# Mutating a nanobody against a VOC family protein from Ignavibacteria

Target sequence: MKNIKLLTSDSFEEVVAWYSKELGEFDVDHQEKGSQALWSKETDDGIFQAATITTIFAPAGKVAIILVKGKTGR

Starting nanobody (VHH): EVQLVESGGGLVQAGGSLRLFCAASGFTFGDTYDAWLRQAPGKRREWVALINSEGGTLYADSVKDRFTISRDNAKNTVSLQMNSLKPEDTAIYFCARFGVGEPILWGQGTQVTVSS

Computed backbone of the complex, before any changes:
């Protein structure tokens, strides 16, 4: 699985709601610079997965979605 | 052949400060992210801080206003300044680097222990 960056015009709340159905609960934080939602999971066999949804890395009116998957190394 | 190596961990009194460093060898092409994560005993790794190629930063709520991630592109290093440390910050801290289409790279981890 590769790491992916997406931009969308959907609202932060809509994007978080959609990914929460697929992945589960995000750790949501609203800061002065913008909003972020963080989710991660590490399997027993060392696969790390993370999703970051944020307006802070995105142009005005957009939401950035950063998806990461890979081994935790050896 | 890219490697990440953490340093700067140690034992510190609550309220104190530490600065962690992550040195990368080799090149990273394109849009990349550097991150610090941590793993407390008996827990899974969790996000601490993230920095993108343009210098934008994100922090976990538990560390915001206390920790600062920064990057030195000339030295190919990422650092984490940790202030006002608490016992709950005790963990192994890992740096990671990732980019679109590239596998995630991990360091070996450095121990931070905060005594009360």
């Amino acid at each position: 699985m590769k790491n992916i960056k997406l931009l969308t015009s959907d609202s932060f709340e809509e994007v978080v709601a959609w990914y929460s159905k697929e992945l589960g609960e995000f750790d949501v934080d609203h800061q002065e610079k913008g909003s972020q939602a963080l989710w991660s999971k590490e399997t027993d066999d060392g696969i790390f997965q993370a999703a970051t949804i944020t307006t802070i890395f995105a142009p005005a009116g957009k939401v950035a979605i950063i998806l990461v998957k890979g081994k935790t190394g050896r | 052949e890219v490697q990440l190596v953490e340093s700067g961990g140690g034992l510190v009194q609550a309220g104190g400060s530490l600065r962690l460093f992550c040195a990368a060898s080799g090149f990273t092409f394109g849009d990349t992210y550097d991150a610090w994560l941590r793993q407390a005993p008996g827990k899974r790794r969790e996000w601490v801080a993230l920095i993108n190629s343009e210098g934008g930063t994100l922090y976990a709520d538990s560390v915001k206003d206390r920790f600062t991630i920064s990057r030195d592109n000339a030295k190919n290093t990422v650092s984490l300044q940790m202030n006002s440390l608490k016992p709950e910050d005790t963990a192994i801290y890992f740096c990671a680097r990732f980019g679109v289409g590239e596998p995630i790279l991990w360091g070996q981890g450095t121990q931070v222990t905060v005594s009360s």

The site was mostly strand surface, including target Asn3, Lys5, Phe48, Ile66 and Val68, bordered by loops carrying Lys33, Phe57 and Thr72. All three nanobody CDRs and several framework residues touched it.

All structures and outcomes here were model predictions, and experiments might disagree. Numbering is sequential along each chain rather than by an antibody scheme. Mutations always refer to the binder.

## Design 1: Asn52Gln, Pro103Ile

The Asn52Gln and Pro103Ile variant's affinity probably sank below that of the starting design. In CDR2, Asn52 had packed against target Phe57, while Pro103 in CDR3 only grazed target Asn3. The variant could not be placed reliably, so neither a longer amide nor a less constrained loop could be singled out.

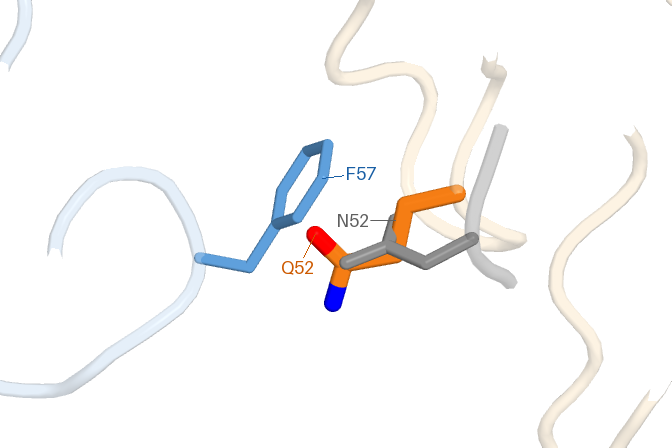
Asn52Gln beside target Phe57, with the old side chain gray, the new one orange and target residues blue. These views use one predicted model apiece and draw its polar contacts as dashes; the text goes by what most predictions agree on, which may be fewer bonds.

## Design 2: Leu58His, Glu102Gln

With Leu58His and Glu102Gln, the binder was expected to bind less avidly than the starting design. Leu58 in CDR2 had rested against target Gln36, Thr54, Ile56 and Phe57, and Glu102 in CDR3 had made a backbone hydrogen bond with target Asn3. Polar histidine may have suited that partly hydrophobic patch poorly, but the pose was too uncertain to tell.

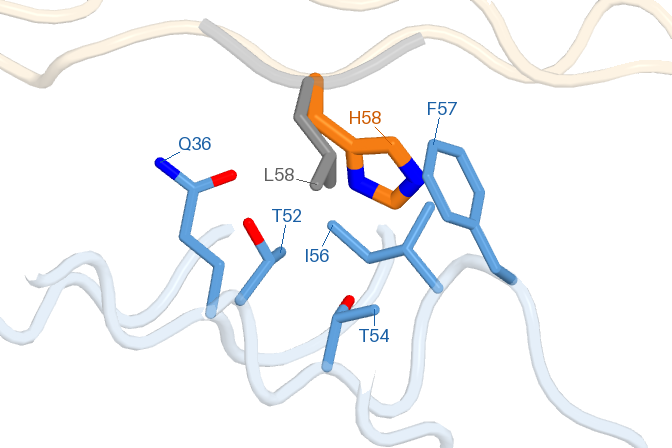
Leu58His, overlaid on the earlier pose, with target Gln36, Thr54, Ile56 and Phe57.

## Design 3: Gly99Asp, Pro103Ser

Computationally, the binder carrying Gly99Asp and Pro103Ser in CDR3 bound comparably to the starting design. Asp99 kept the backbone hydrogen bond to target Asn3, and Ser103 stayed peripheral. Binder Phe98 gained contact with Asn3, while binder Asp31 lost its salt bridge to target Lys5, changes that perhaps offset each other. Neither mutation was kept.

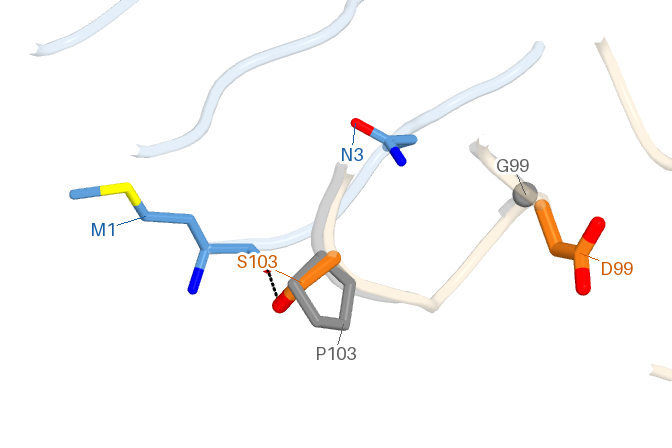
Gly99Asp and Pro103Ser near target Met1 and Asn3.

## Design 4: Leu58Val, Tyr59Leu

Incorporating Leu58Val and Tyr59Leu in CDR2 left predicted affinity about unchanged. Valine shortened the side chain that had met target Thr54 and Phe57, and Tyr59 had made a backbone hydrogen bond with target Gln36. Without a dependable pose, the tie was weak evidence of tolerance, and the starting design stayed.

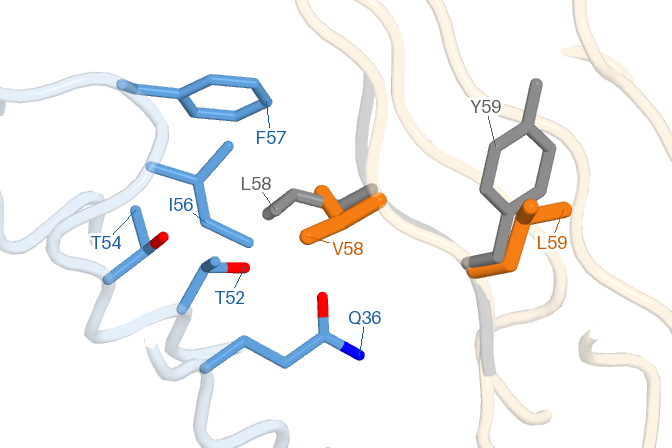
Leu58Val and Tyr59Leu with target Gln36, Thr54, Ile56 and Phe57.

## Design 5: Gly56Arg, Tyr59Asn

As a result of Gly56Arg and Tyr59Asn in CDR2, predicted affinity was gained over the starting design. Gly56 had hardly reached target Phe57. Arg56 lay against target Ile56 and Phe57 and hydrogen-bonded to the backbone of Ile56 and Ala58, using both its long stem and its polar tip.

Asn59 preserved the backbone bond to target Gln36. Binder Phe98 and Val100 also gained packing on target Ile66 and Lys5, respectively. Arginine seemed the likelier contributor, though it was not tested alone. Both mutations were carried forward.

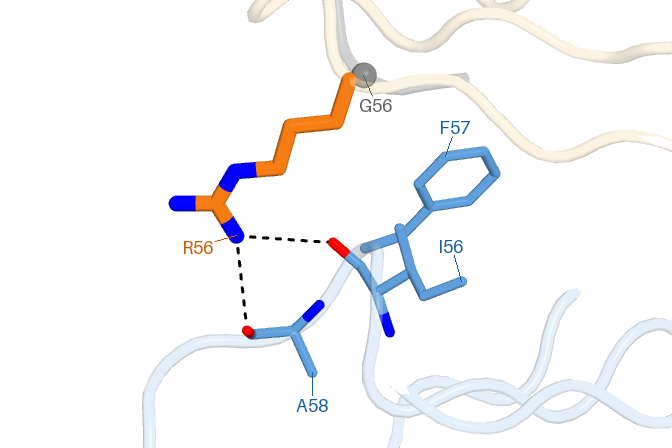
Gly56Arg against target Ile56, Phe57 and Ala58.

## Design 6: Leu50Met, Thr57Trp

The Leu50Met and Thr57Trp variant's affinity probably rose above that of the best design so far. In CDR2, the longer, flexible Met50 retained leucine's contact with target Phe57 and also reached Thr52. Trp57 exchanged threonine's hydrogen bonds to target Lys33 for packing, plausibly because a broad ring suits lysine's aliphatic stem. Binder Tyr33 also gained a hydrogen bond to target Lys5. Both mutations were kept.

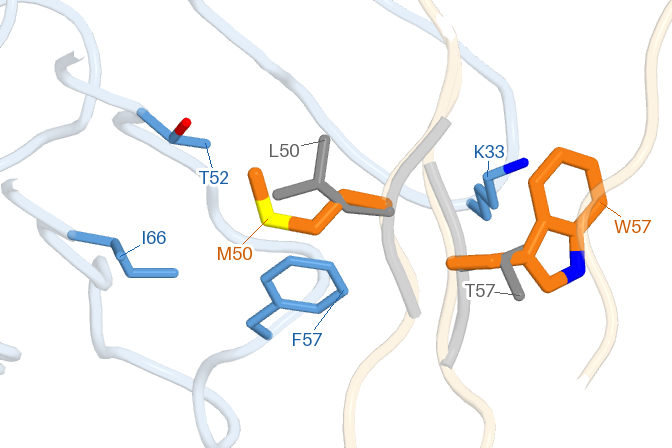
Thr57Trp and Leu50Met with target Lys33, Thr52, Phe57 and Ile66.

## Design 7: Ile51Pro, Arg56Tyr

With Ile51Pro and Arg56Tyr, the binder was expected to bind far less avidly than the best design so far. No trustworthy pose emerged. Arg56 had gripped the target's Ile56–Ala58 loop, whereas Ile51 only brushed Phe57. Proline lacks a backbone NH and may have distorted the strand leading into CDR2.

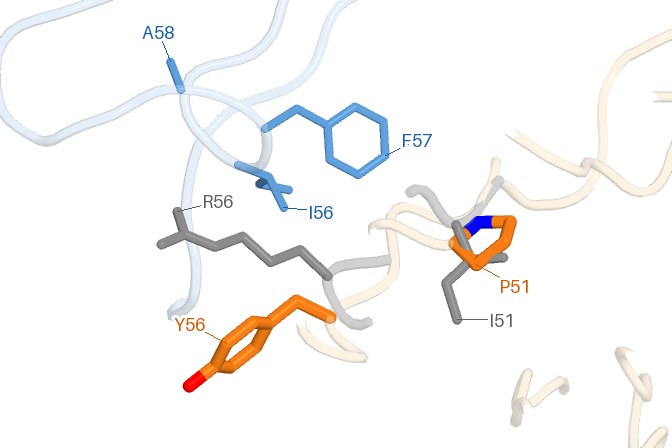
Arg56Tyr and Ile51Pro, overlaid on the earlier pose, with target Ile56, Phe57 and Ala58.

## Design 8: Tyr33Asn, Val100Ser

Computationally, the binder carrying Tyr33Asn and Val100Ser bound much less favorably than the best design so far. Tyr33 in CDR1 had hydrogen-bonded to target Lys5 and packed against Phe57 and Ile66, but Asn33 scarcely reached them. In CDR3, Ser100 lost valine's packing on Lys5. Small polar side chains apparently left this area underfilled, despite new contacts from binder Ile104 and Trp106 to target Gly70 and Gly73.

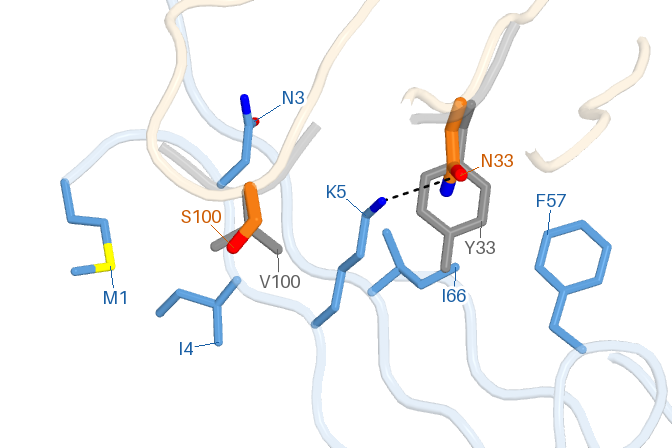
Tyr33Asn and Val100Ser with target Asn3, Lys5, Phe57 and Ile66.

## Design 9: Arg56Tyr, Ile104Leu

Incorporating Arg56Tyr and Ile104Leu left predicted affinity roughly level with the best design so far. Tyr56 still lay against target Phe57 but lost the Ile56 and Ala58 contacts. In CDR3, Leu104 extended its packing from target Val68 to Phe48 and Gly70, possibly compensating. Neither was kept, but the tie pointed to proline as the main problem in Design 7.

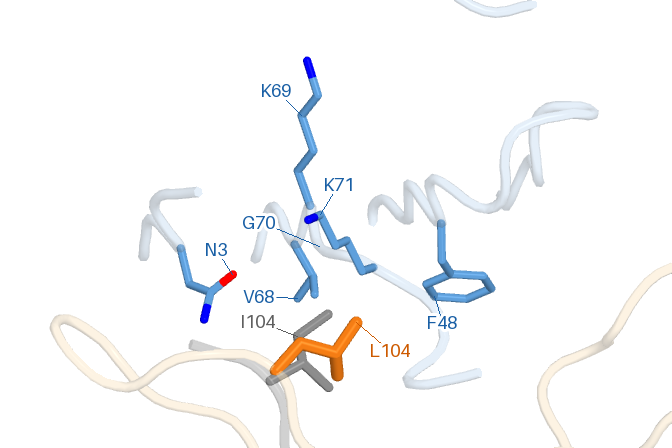
Ile104Leu with target Phe48, Val68 and Gly70.

## Design 10: Tyr33Trp, Pro103Ile

As a result of Tyr33Trp and Pro103Ile, much predicted affinity was lost against the best design so far, and the pose became uncertain. Tryptophan is bulkier than tyrosine and lacks its hydroxyl, so it may have fitted badly among target Lys5, Phe57 and Ile66. Pro103Ile, also present in Design 1, could have contributed.

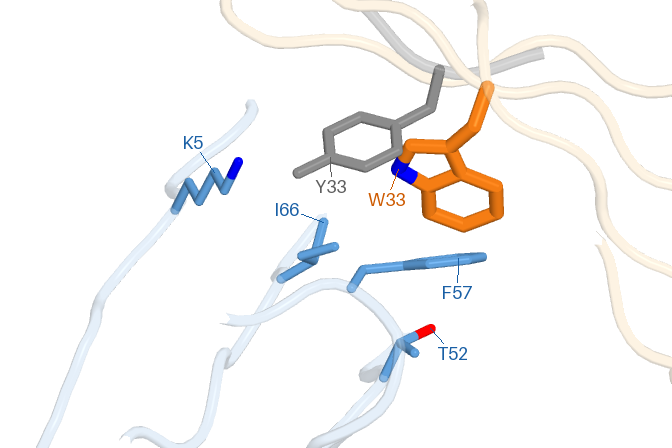
Tyr33Trp with target Lys5, Phe57 and Ile66.

## Design 11: Asp31Lys, Ile104Pro

The Asp31Lys and Ile104Pro variant's affinity probably fell far below that of the best design so far. Asp31 in CDR1 had formed a salt bridge with target Lys5, which lysine would tend to repel. Proline could have bent CDR3 where Ile104 had covered target Val68. Both explanations remained guesses without a reliable pose.

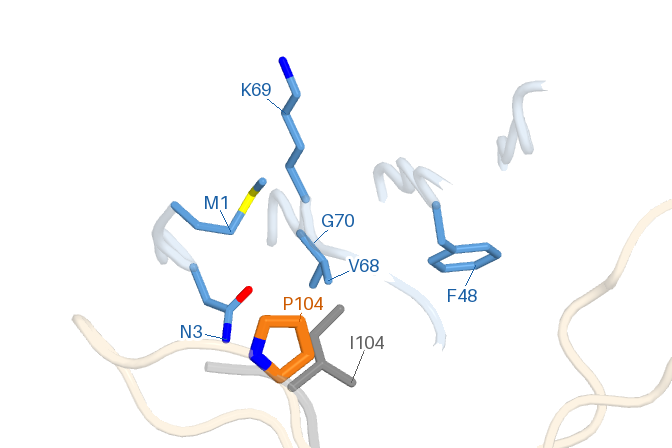
Ile104Pro with target Phe48, Val68 and Gly70.

## Design 12: Thr32Tyr, Val100Ile

With Thr32Tyr and Val100Ile, the binder was expected to bind far more avidly than the best design so far. Ile100, one carbon larger than valine, packed against target Asn3 as well as Lys5. Binder Glu102 gained a backbone-to-backbone hydrogen bond with Asn3 and Met50 reached target Ile66, while Trp47 lost contact with target Phe48.

Isoleucine may have seated CDR3 more snugly along the target's first strand. Position 32 in CDR1 made no lasting contact before or after, so any effect there was presumably indirect. Both mutations were carried forward.

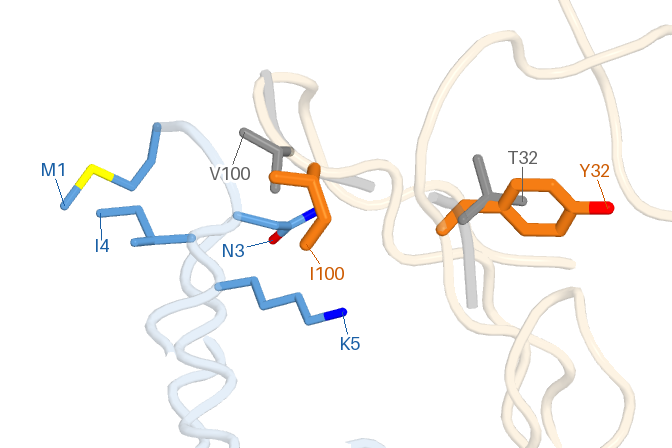
Val100Ile and Thr32Tyr with target Asn3 and Lys5.

## Design 13: Ile51Thr, Ile100Val

Computationally, the binder carrying Ile51Thr and Ile100Val bound much less favorably than the best design so far. Val100 no longer packed against target Asn3, and the new Glu102 and Met50 contacts vanished, as did the Asp31 salt bridge. This supported a role for Ile100, although Thr51, still only skimming target Phe57, might have unsettled CDR2.

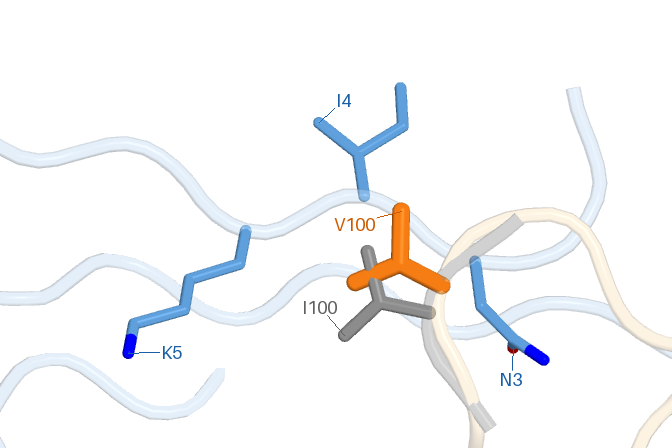
Ile100Val with target Asn3, Ile4 and Lys5.

## Design 14: Tyr33Leu, Gly101Asp

Incorporating Tyr33Leu and Gly101Asp sharply reduced predicted affinity relative to the best design so far. Leu33 retained packing on target Phe57 and Ile66 but could not hydrogen-bond to Lys5. Asp101 in CDR3 kept its backbone pairing with target Asn3.

Binder Arg45, Met50 and Ile100 lost contacts with target Glu42, Ile66 and Asn3, respectively, while Trp47 regained Phe48. The missing hydroxyl or the loss of glycine's flexibility may have shifted the fit.

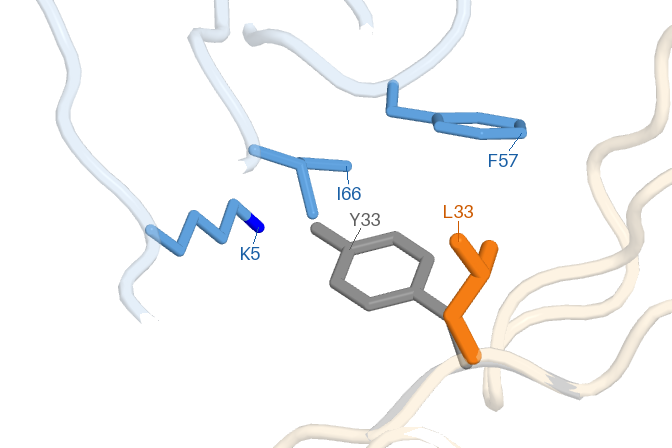
Tyr33Leu with target Lys5, Phe57 and Ile66.

## Design 15: Arg56Met, Pro103Phe

As a result of Arg56Met and Pro103Phe, predicted affinity was lost relative to the best design so far. Met56 packed against target Ile56 and Phe57 as arginine had, and Phe103, like proline, only grazed target Met1 and Asn3. The contacts did not explain the decline.

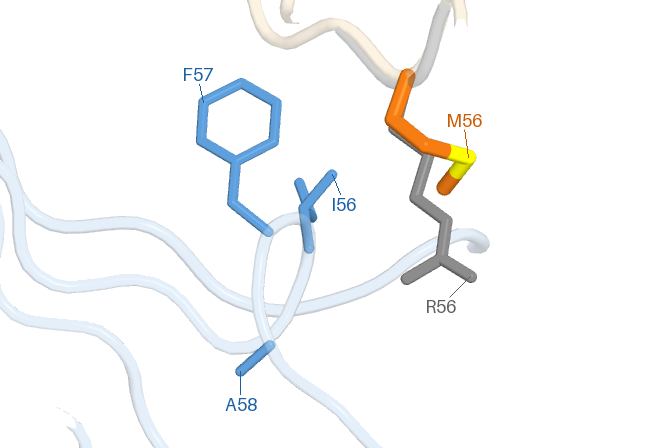
Arg56Met beside target Ile56, Phe57 and Ala58.

## Design 16: Asp31Arg, Glu102His

The Asp31Arg and Glu102His variant's affinity probably dropped far below that of the best design so far. Arginine put a positive charge where Asp31 had paired with target Lys5, echoing Design 11, and histidine replaced a residue whose backbone had bonded to target Asn3. Repulsion was plausible, but the uncertain pose left the cause open.

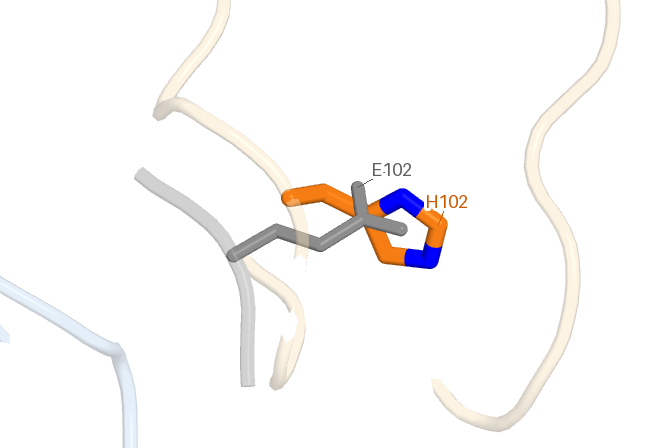
Glu102His overlaid on the earlier pose, with no target residue near enough to draw.

## The final design

Design 12 was the best overall, with a confidently modelled interface and predicted binding far stronger than the start. It carried Thr32Tyr, Leu50Met, Gly56Arg, Thr57Trp, Tyr59Asn and Val100Ile.

Final sequence: EVQLVESGGGLVQAGGSLRLFCAASGFTFGDYYDAWLRQAPGKRREWVAMINSEGRWLNADSVKDRFTISRDNAKNTVSLQMNSLKPEDTAIYFCARFGIGEPILWGQGTQVTVSS

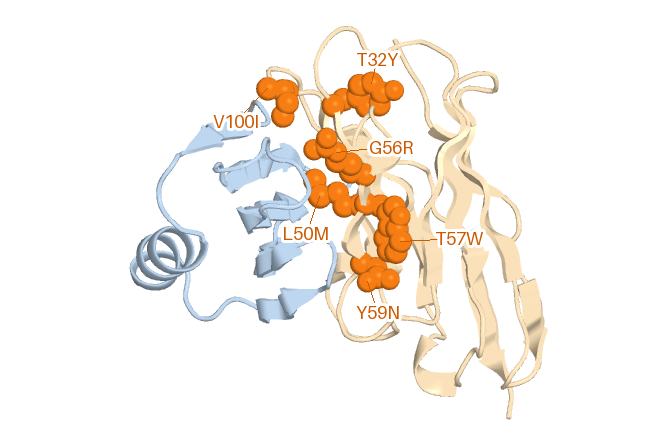
The final complex, with the target pale blue, the binder pale orange and the side chains changed from the start as orange spheres.

## What this target wants from a binder

Mutations came in pairs, so individual preferences remained inferences. Around target Asn3 and Lys5, the predictions favored acidic Asp31, hydrophobic Ile100, and a CDR3 backbone able to hydrogen-bond through positions 99, 101 and 102. Binder Tyr33 offered both a hydroxyl for Lys5 and a ring for target Phe57 and Ile66.

In CDR2, they favored long or bulky side chains: Met50, Arg56 and Leu58 around target Phe57, and Trp57 against target Lys33. Binder Phe98 and an aliphatic residue at 104 covered target Val68. Framework Leu37, Arg45 and Trp106 met target Phe48, Trp47 met Leu38 and Ala50, and Lys64 paired with Asp29, though none of these framework residues was varied.

The predictions argued against positive charge at binder position 31, replacing Tyr33, shrinking Ile100, proline at 51 or 104, and large hydrophobic residues at 103.